# A nanobody against a helical face of *Streptomyces boncukensis* cytochrome P450

The surface covered by the nanobody was mostly helical, with a hydrophobic middle, a pair of arginines on one edge and a lysine on the other. It belonged to a cytochrome P450 from *Streptomyces boncukensis*, and the sequence used may represent only one domain of the protein.

Target sequence: MTLMTIPEDPHMRARRDVTAALLLAEHQPGPDPTARALCRLRADVAELLPEAQQAAERLPADTRRRDVGLSSVAFARRLLRTGPTGSPADRLRIWAKTTTVLLTYTERKGP

Starting nanobody: QVQLVESGGGLVQAGDSLTLSCAASGRTVVLLAMGWFRQHPGKEREFVASIIILFGPTYYADSVKGRFTISRDDVKNMVYLQMNSLKPEDTAVYYCAARSGPADDDGPENYDYWGQGTQVTVSS

Modelled complex:
């Protein structure tokens, strides 16, 4: 049975997942909530990545904002390939920060 | 909200080294950059150094290049300023600052959060 719902905006979902992951990192969660939060953030980064890359590429040449945007996209791509290292809280924070940076570059785009 | 707390200031002699630390609290806000500013007696705050938190590009004022190094610890949400070859001209109150949005330069107007400052005094 398929439930009819309005699809959530990927940017709003990513922001919620970031907030949840940061709160989780602060409160030392068990392994199952951590694994689910990491999985959600990984999916958010993968979904946002093409849009963030296009947004950064459209910024004027020789600007810090463009250089930081493109470097952030490259960092996110490596993160998707190899995953982060560190404690569960460290991994939650790295994914949350990466997702937020990508969101920063994509939030000027309409649906 | 983010609170920034500096530490590590003090009195040193010219030629000495000193490390400043800045702890950021309020971890539900993601910071894009952190940096250091300083204020000489009777003057406005001036930029010293900044770092992009996620992957580490750094920026320096010309007056400190080669002598000062900014670094970060993402796990602890800490930023450090290693100050080598200190001169009496480096005497100032040093402020930690942070921003959550992108910027093209290190103008103080681009920084959203500020610490209380820590005094560095370099005697001859």
């Amino acid at each position: 049975m398929t439930l009819m719902t309005i699809p959530e905006d990927p940017h709003m979902r990513a922001r919620r997942d970031v907030t949840a992951a940061l709160l989780l990192a602060e409160h030392q969660p068990g392994p199952d909530p951590t694994a689910r939060a990491l999985c959600r953030l990984r999916a958010d980064v993968a979904e946002l990545l093409p849009e963030a890359q296009q947004a950064a590429e459209r910024l004027p040449a020789d600007t810090r904002r463009r250089d930081v945007g493109l470097s952030s996209v490259a960092f996110a791509r490596r993160l998707l390939r190899t995953g982060p290292t560190g404690s569960p809280a460290d991994r939650l924070r790295i994914w949350a920060k990466t997702t937020t940076v990508l969101l920063t570059y994509t939030e000027r785009k309409g649906p | 909200q983010v609170q920034l707390v500096e530490s590590g200031g003090g009195l040193v002699q010219a030629g000495d080294s000193l490390t400043l630390s800045c702890a950021a609290s309020g971890r539900t806000v993601v910071l894009l950059a952190m940096g250091w500013f300083r204020q000489h007696p009777g003057k406005e705050r001036e930029f010293v150094a900044s770092i992009i938190i996620l992957f580490g590009p750094t920026y320096y004022a010309d007056s400190v290049k080669g002598r000062f190094t900014i670094s970060r610890d993402d796990v602890k949400n800490m930023v450090y300023l290693q100050m080598n070859s200190l001169k009496p001209e480096d005497t100032a109150v040093y402020y930690c600052a942070a921003r959550s949005g992108p910027a093209d330069d290190d103008g103080p107007e681009n920084y959203d959060y500020w610490g209380q400052g820590t005094q560095v005094t370099v005697s001859s």

Residues are numbered sequentially along each chain, not by an antibody scheme. In the starting model, the binder's CDR2 lay across target Val68, Phe75 and Val101, CDR3 met target Arg64 and Arg65, and CDR1 ran past target Lys97 and Thr100.

The structures and the direction of every change in binding were computed, and no measurement confirmed them. Each mutant carried one new mutation and was compared with the baseline, the best design up to that point.

## The arginine edge

The first mutation was Asp105 to Ile in CDR3, where the aspartate only grazed target Arg64. The result was a large predicted loss, and the mutant could not be placed on the target with confidence. So faint a contact hardly explains this, though the aspartate may have supported the loop's shape or supplied useful negative charge near the arginines.

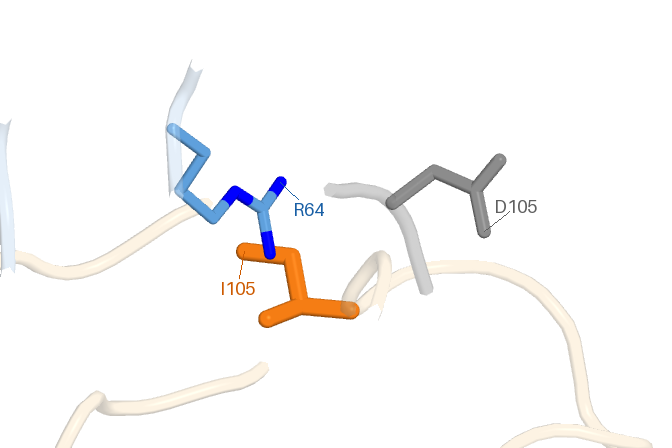
Asp105 to Ile beside target Arg64, laid onto the earlier design's pose, with the old side chain in gray, the new one in orange and the target in blue. Throughout, dashed lines are the polar contacts of just the one model drawn; the discussion ignores those that don't recur across predictions.

Tyr59 to Phe removed the hydroxyl from a CDR2 ring that rested against target Arg64. Predicted affinity fell. Phenylalanine still lay against the arginine, which suggests that the hydroxyl added something, perhaps a polar tip suited to this charged edge.

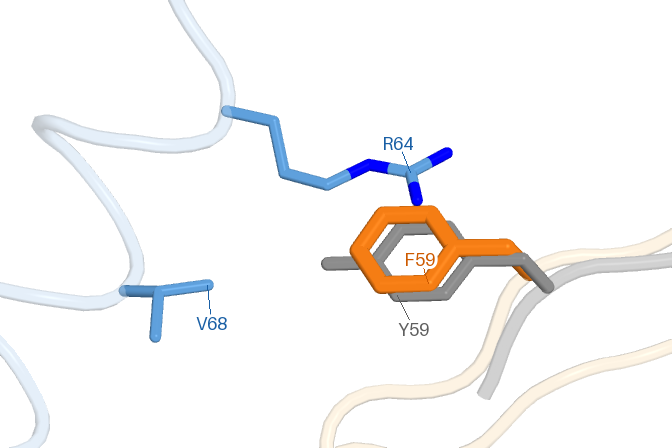
Tyr59 to Phe, with target Arg64 and Val68.

## The hydrophobic middle and the loops around it

Leu54 to Met altered a CDR2 residue nestled among target Phe75, Lys97, Thr98 and Val101. This mutant was inferior by the score. Methionine kept the other partners but missed Val101, and binder Asp104 lost its packing and backbone hydrogen bond with target Arg65. A flexible, unbranched chain probably filled the site less well than leucine.

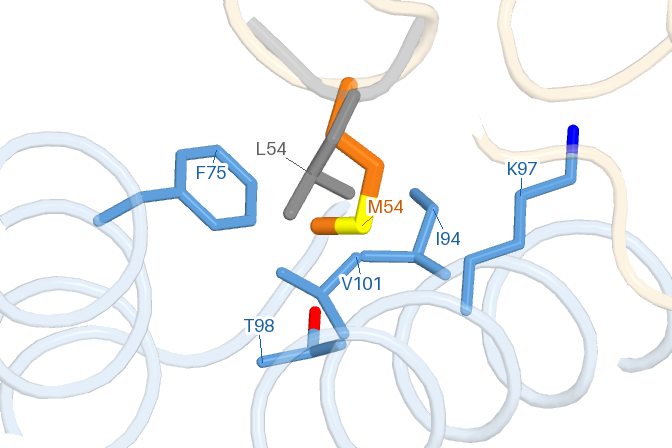
Leu54 to Met among target Phe75, Ile94, Lys97, Thr98 and Val101.

In CDR1, Leu32 to Pro replaced another side chain touching target Val101. Predicted affinity fell sharply, and no reliable binding pose emerged. Proline restricts the backbone and lacks an amide hydrogen, so it may have distorted the loop as well as removing a hydrophobic contact.

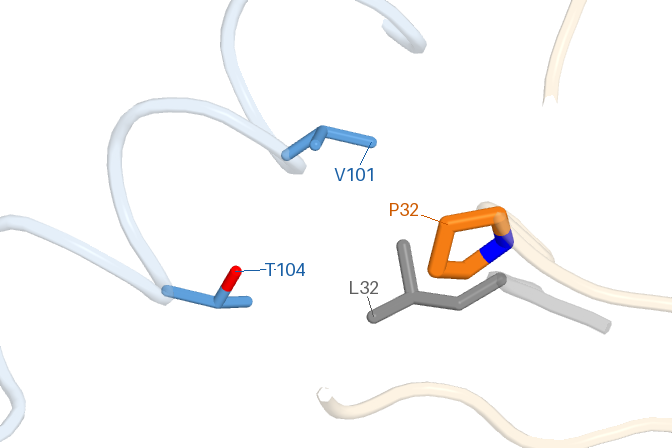
Leu32 to Pro, with target Val101 and Thr104.

Ile53 to Leu moved the branch point of a CDR2 side chain that only brushed target Lys97. It brought a predicted gain and became the baseline. Leucine made just as little contact, but binder Phe55 now reached target Phe75, while binder Arg72 came near the like-charged target Lys97. The benefit was probably indirect, with CDR2 settling better once the branch next to its backbone was gone.

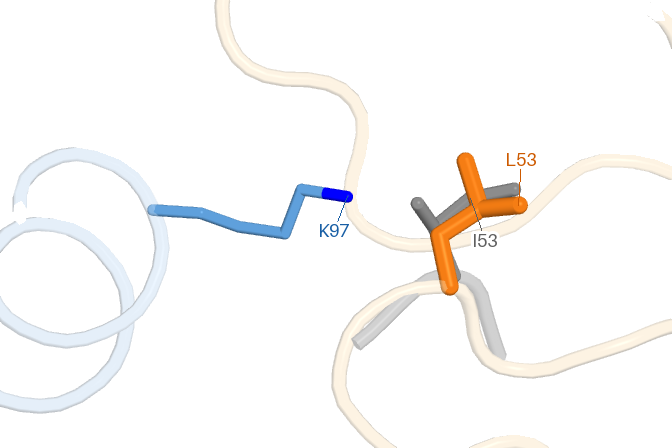
Ile53 to Leu near target Lys97.

Phe55 to Trp enlarged the CDR2 ring lying on target Val68, Ser71, Ser72 and Phe75. By the score, the mutant was far inferior. Tryptophan kept those contacts, added target Val101 and hydrogen-bonded to Ser71, and binder Tyr59 gained a hydrogen bond to target Asp67. Binder Leu54, however, lost target Ser72 and Val101. The bulkier ring seems to have crowded its neighbour at a cost that the new contacts did not repay.

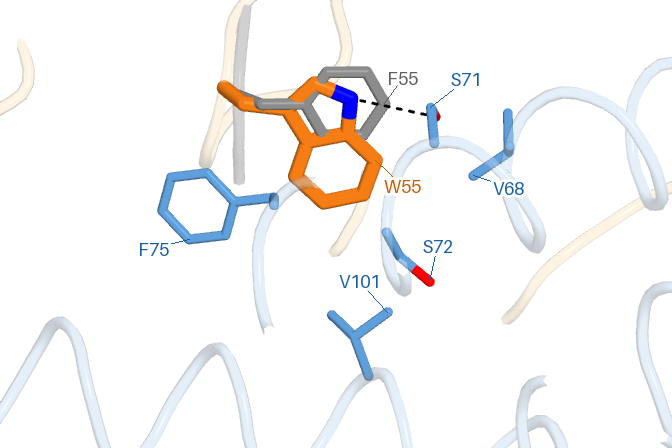
Phe55 to Trp against target Val68, Ser71, Ser72, Phe75 and Val101.

Gly101 to Arg put a long, charged side chain at a CDR3 position with no consistent target contact. Predicted affinity rose, and the mutation joined Leu53 in the baseline. The arginine found no lasting partner on the target either. Elsewhere, binder Leu32 reached target Thr104, and binder Asp104 recovered interactions seen in the starting model: a hydrogen bond to the backbone of target Arg64 and a salt bridge with target Arg65. Replacing a flexible glycine may have steadied the loop.

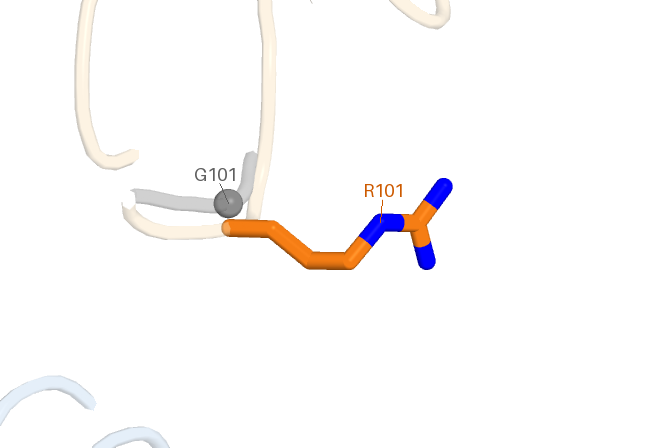
Gly101 to Arg, with no target residue near enough to be drawn.

## CDR2 from target Phe75 to Arg64

Leu54 to Asn placed a polar amide where leucine contacted target Ser72, Phe75, Lys97, Thr98 and Val101. A large predicted loss followed. Asparagine retained only Lys97, and other contacts went too, including that of binder Phe55 with target Val68 and the salt bridge from framework Asp74 to Lys97. Although close to leucine in size, an amide is costly to take out of water, and this largely nonpolar site probably offered little in return.

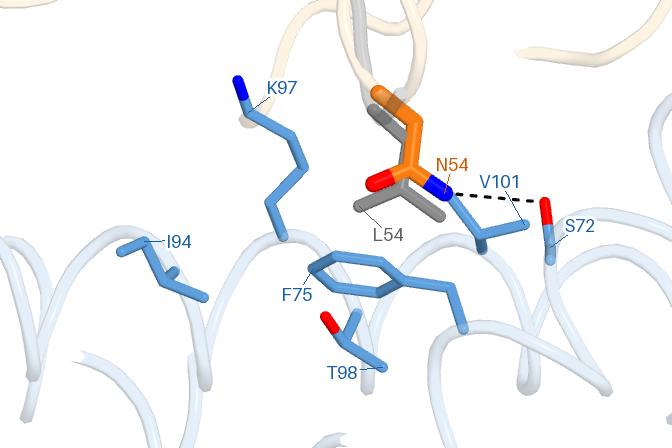
Leu54 to Asn, with target Ser72, Phe75, Ile94, Lys97, Thr98 and Val101.

Phe55 to Thr exchanged the binder's ring over target Val68, Ser71, Ser72 and Phe75 for a small side chain. Predicted affinity was essentially unchanged, and the baseline kept phenylalanine. Threonine touched only Phe75, so the ring's wider contacts apparently contributed little on balance. Taken with the tryptophan mutant, this suggests a position more sensitive to excess bulk than to lost contact.

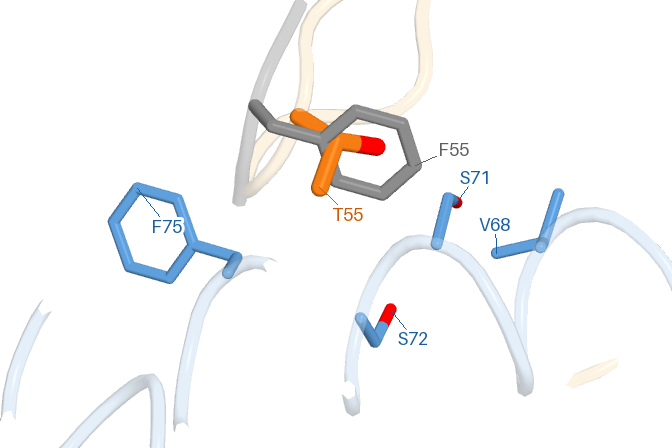
Phe55 to Thr beside target Val68, Ser71, Ser72 and Phe75.

Tyr59 to Leu substituted an aliphatic chain for the binder's ring on target Arg64. The mutant proved far inferior by the score. Leucine still touched the arginine, but the interface shifted: binder Arg27 formed a salt bridge with target Glu26, while binder Leu32, Phe55 and Asp104 lost target Thr104, Val68 and Thr63, respectively. Hydrophobicity alone seems insufficient here, perhaps because a flat aromatic face suits arginine's guanidinium group better.

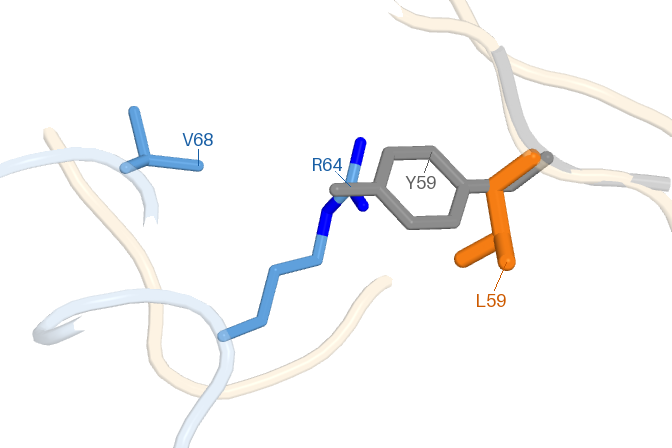
Tyr59 to Leu, with target Arg64 and Val68.

Leu54 to Phe brought an aromatic ring to the binder position surrounded by target Ser72, Phe75, Lys97, Thr98 and Val101. Predicted affinity fell steeply. All those contacts remained, although binder Asp74 lost its salt bridge to Lys97, so the contacts explain little of the drop. Alongside methionine and asparagine, the result points to a site that favored leucine's particular size and shape as well as its nonpolar character.

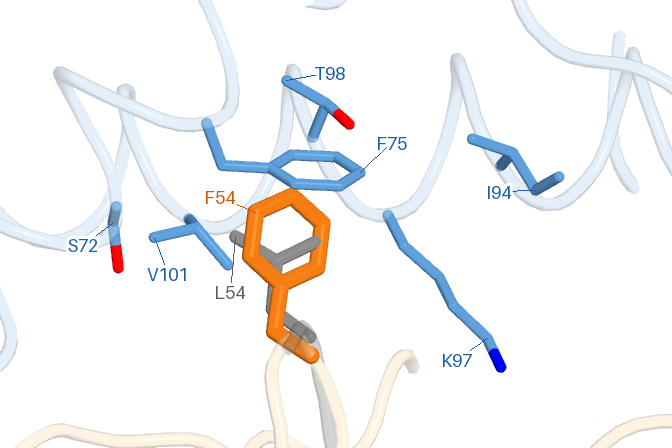
Leu54 to Phe among target Ser72, Phe75, Ile94, Lys97, Thr98 and Val101.

With Tyr59 to Arg, the binder residue resting on target Arg64 became positively charged. The predicted loss was large. The new side chain still lay against Arg64, and binder Asp104 lost both its contact with target Thr63 and its hydrogen bond to the Arg64 backbone. Repulsion between like charges probably added to the cost of removing the ring.

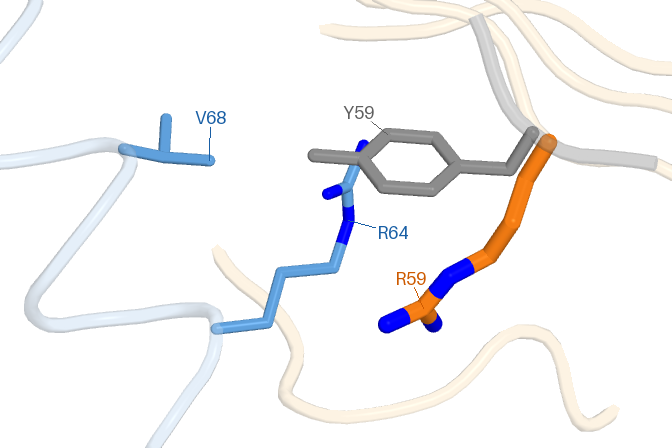
Tyr59 to Arg near target Arg64 and Val68.

## The two flanks, around target Lys97 and Arg64

Val30 to Ile lengthened a CDR1 side chain that contacted target Lys97 and Thr100. The mutant was about level with the baseline by the score and was not carried forward. Isoleucine kept both contacts and reached target Leu22, an addition that was apparently too marginal to matter.

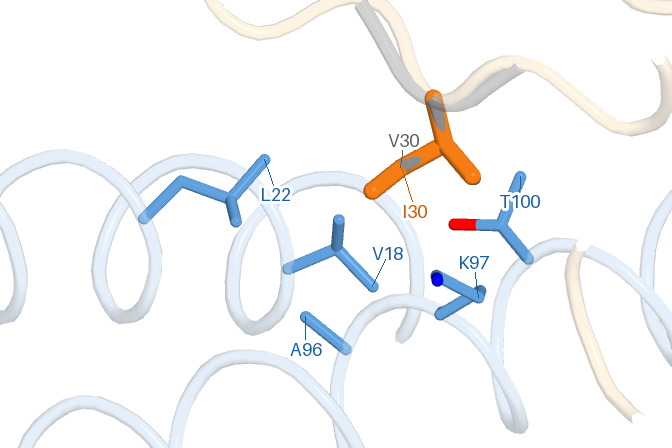
Val30 to Ile, with target Val18, Leu22, Ala96, Lys97 and Thr100.

On the opposite flank, Tyr59 to Ala left a methyl group where the binder's ring had met target Arg64. Predicted affinity fell a long way. Alanine scarcely reached the arginine, binder Asp104 again lost target Thr63 and the Arg64 backbone, and binder Asp74 lost its salt bridge to target Lys97. Every non-aromatic replacement at position 59 cost more than phenylalanine did, which suggests that the ring mattered and may have helped to hold neighbouring CDR3 in place.

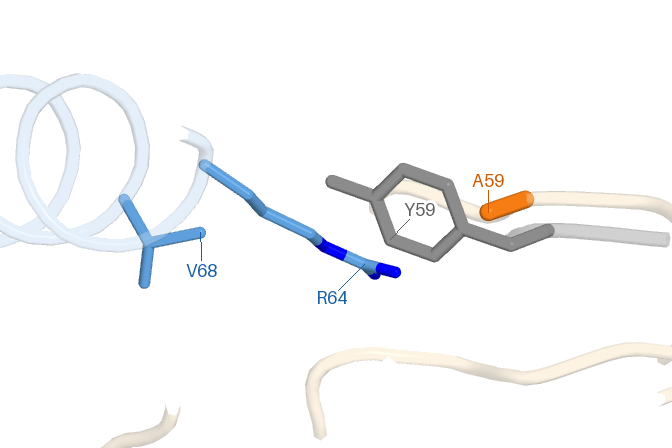
Tyr59 to Ala beside target Arg64 and Val68.

Val29 to Ile added a carbon to a CDR1 residue that had no persistent contact with the target. This mutant was superior by the score and became the baseline. Ile29 packed against target Leu22, Ala96, Lys97 and Thr100, and both it and binder Leu31 made backbone hydrogen bonds with Lys97. Binder Val30 gave up Lys97 and Thr100, and binder Leu32 left target Thr104. The loop appears to have rearranged, seating isoleucine on a nonpolar patch and presenting its own backbone to the lysine.

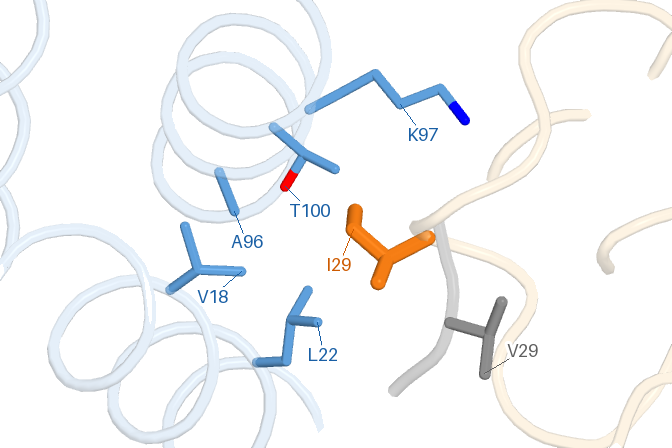
Val29 to Ile among target Val18, Leu22, Ala96, Lys97 and Thr100.

Leu53 to Met changed the CDR2 residue that skimmed target Lys97. There was no clear predicted gain or loss, and leucine stayed. Methionine made the same glancing contact. Neither residue branches next to the backbone as the original isoleucine did, consistent with this position acting through loop shape.

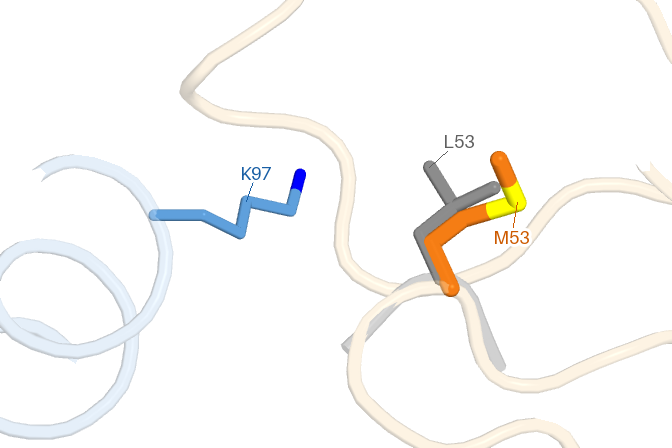
Leu53 to Met near target Lys97.

Asp104 to Leu replaced a CDR3 residue that lay against target Thr63 and Arg65, hydrogen-bonded to the Arg65 backbone and formed a salt bridge with its side chain. The outcome was a large predicted loss, with no dependable pose from which to read new contacts. Leucine is roughly the shape of aspartate but can make neither polar interaction, so the mutation probably removed an anchor for CDR3.

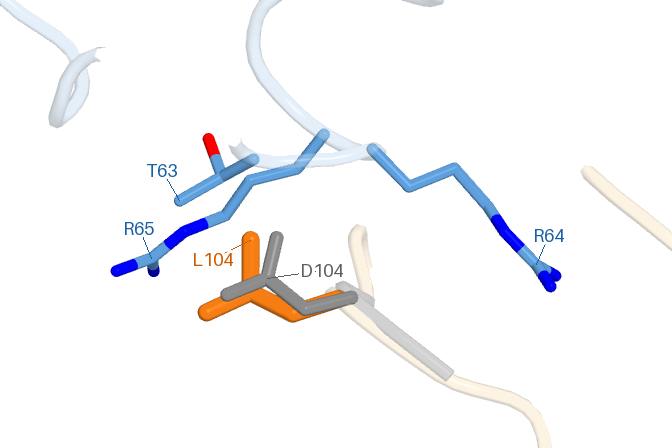
Asp104 to Leu laid onto the earlier design's pose, with target Thr63, Arg64 and Arg65.

## The interface as a whole

The best design combined Ile53 to Leu, Gly101 to Arg and Val29 to Ile. It was far superior to the starting nanobody by the score, and its interface was predicted with confidence.

Final nanobody: QVQLVESGGGLVQAGDSLTLSCAASGRTIVLLAMGWFRQHPGKEREFVASIILLFGPTYYADSVKGRFTISRDDVKNMVYLQMNSLKPEDTAVYYCAARSRPADDDGPENYDYWGQGTQVTVSS

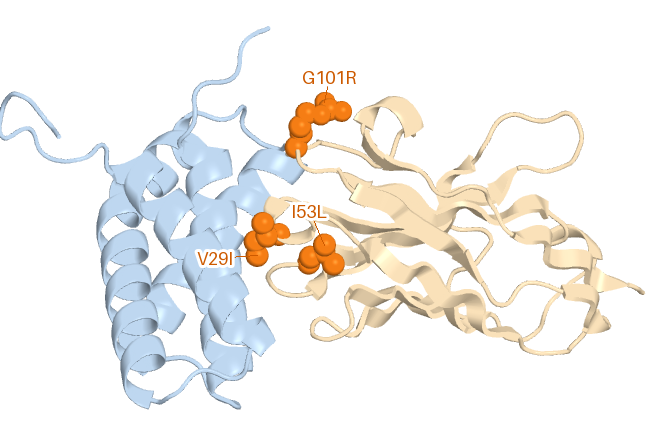
The final complex, with the target in pale blue, the binder in pale orange and the side chains that differ from the start as orange spheres.

All three predicted gains arose at positions that had little or no target contact beforehand, and probably worked at least partly through loop conformation. The predictions favored isoleucine at binder position 29, against target Leu22, Ala96, Lys97 and Thr100, together with leucine or methionine at 53 and arginine over glycine at 101. Extra contacts alone were a poor guide, as binder Ile30 and Trp55 showed.

In the hydrophobic middle, the predictions favored leucine at binder position 54, between target Phe75 and Val101, over flexible, polar or aromatic alternatives. Position 55 accepted phenylalanine or threonine. At the arginine edge, they favored an aromatic ring at binder position 59, preferably tyrosine, against target Arg64, and an acidic CDR3, with Asp104 engaging target Arg65 and Asp105 retained beside it. Binder Asp106 also paired with Arg64 but was never varied. The changes to avoid, by these predictions, were greater bulk at binder positions 54 and 55, proline at 32, a positive or other non-aromatic side chain at 59, and hydrophobic replacements for the aspartates at 104 and 105.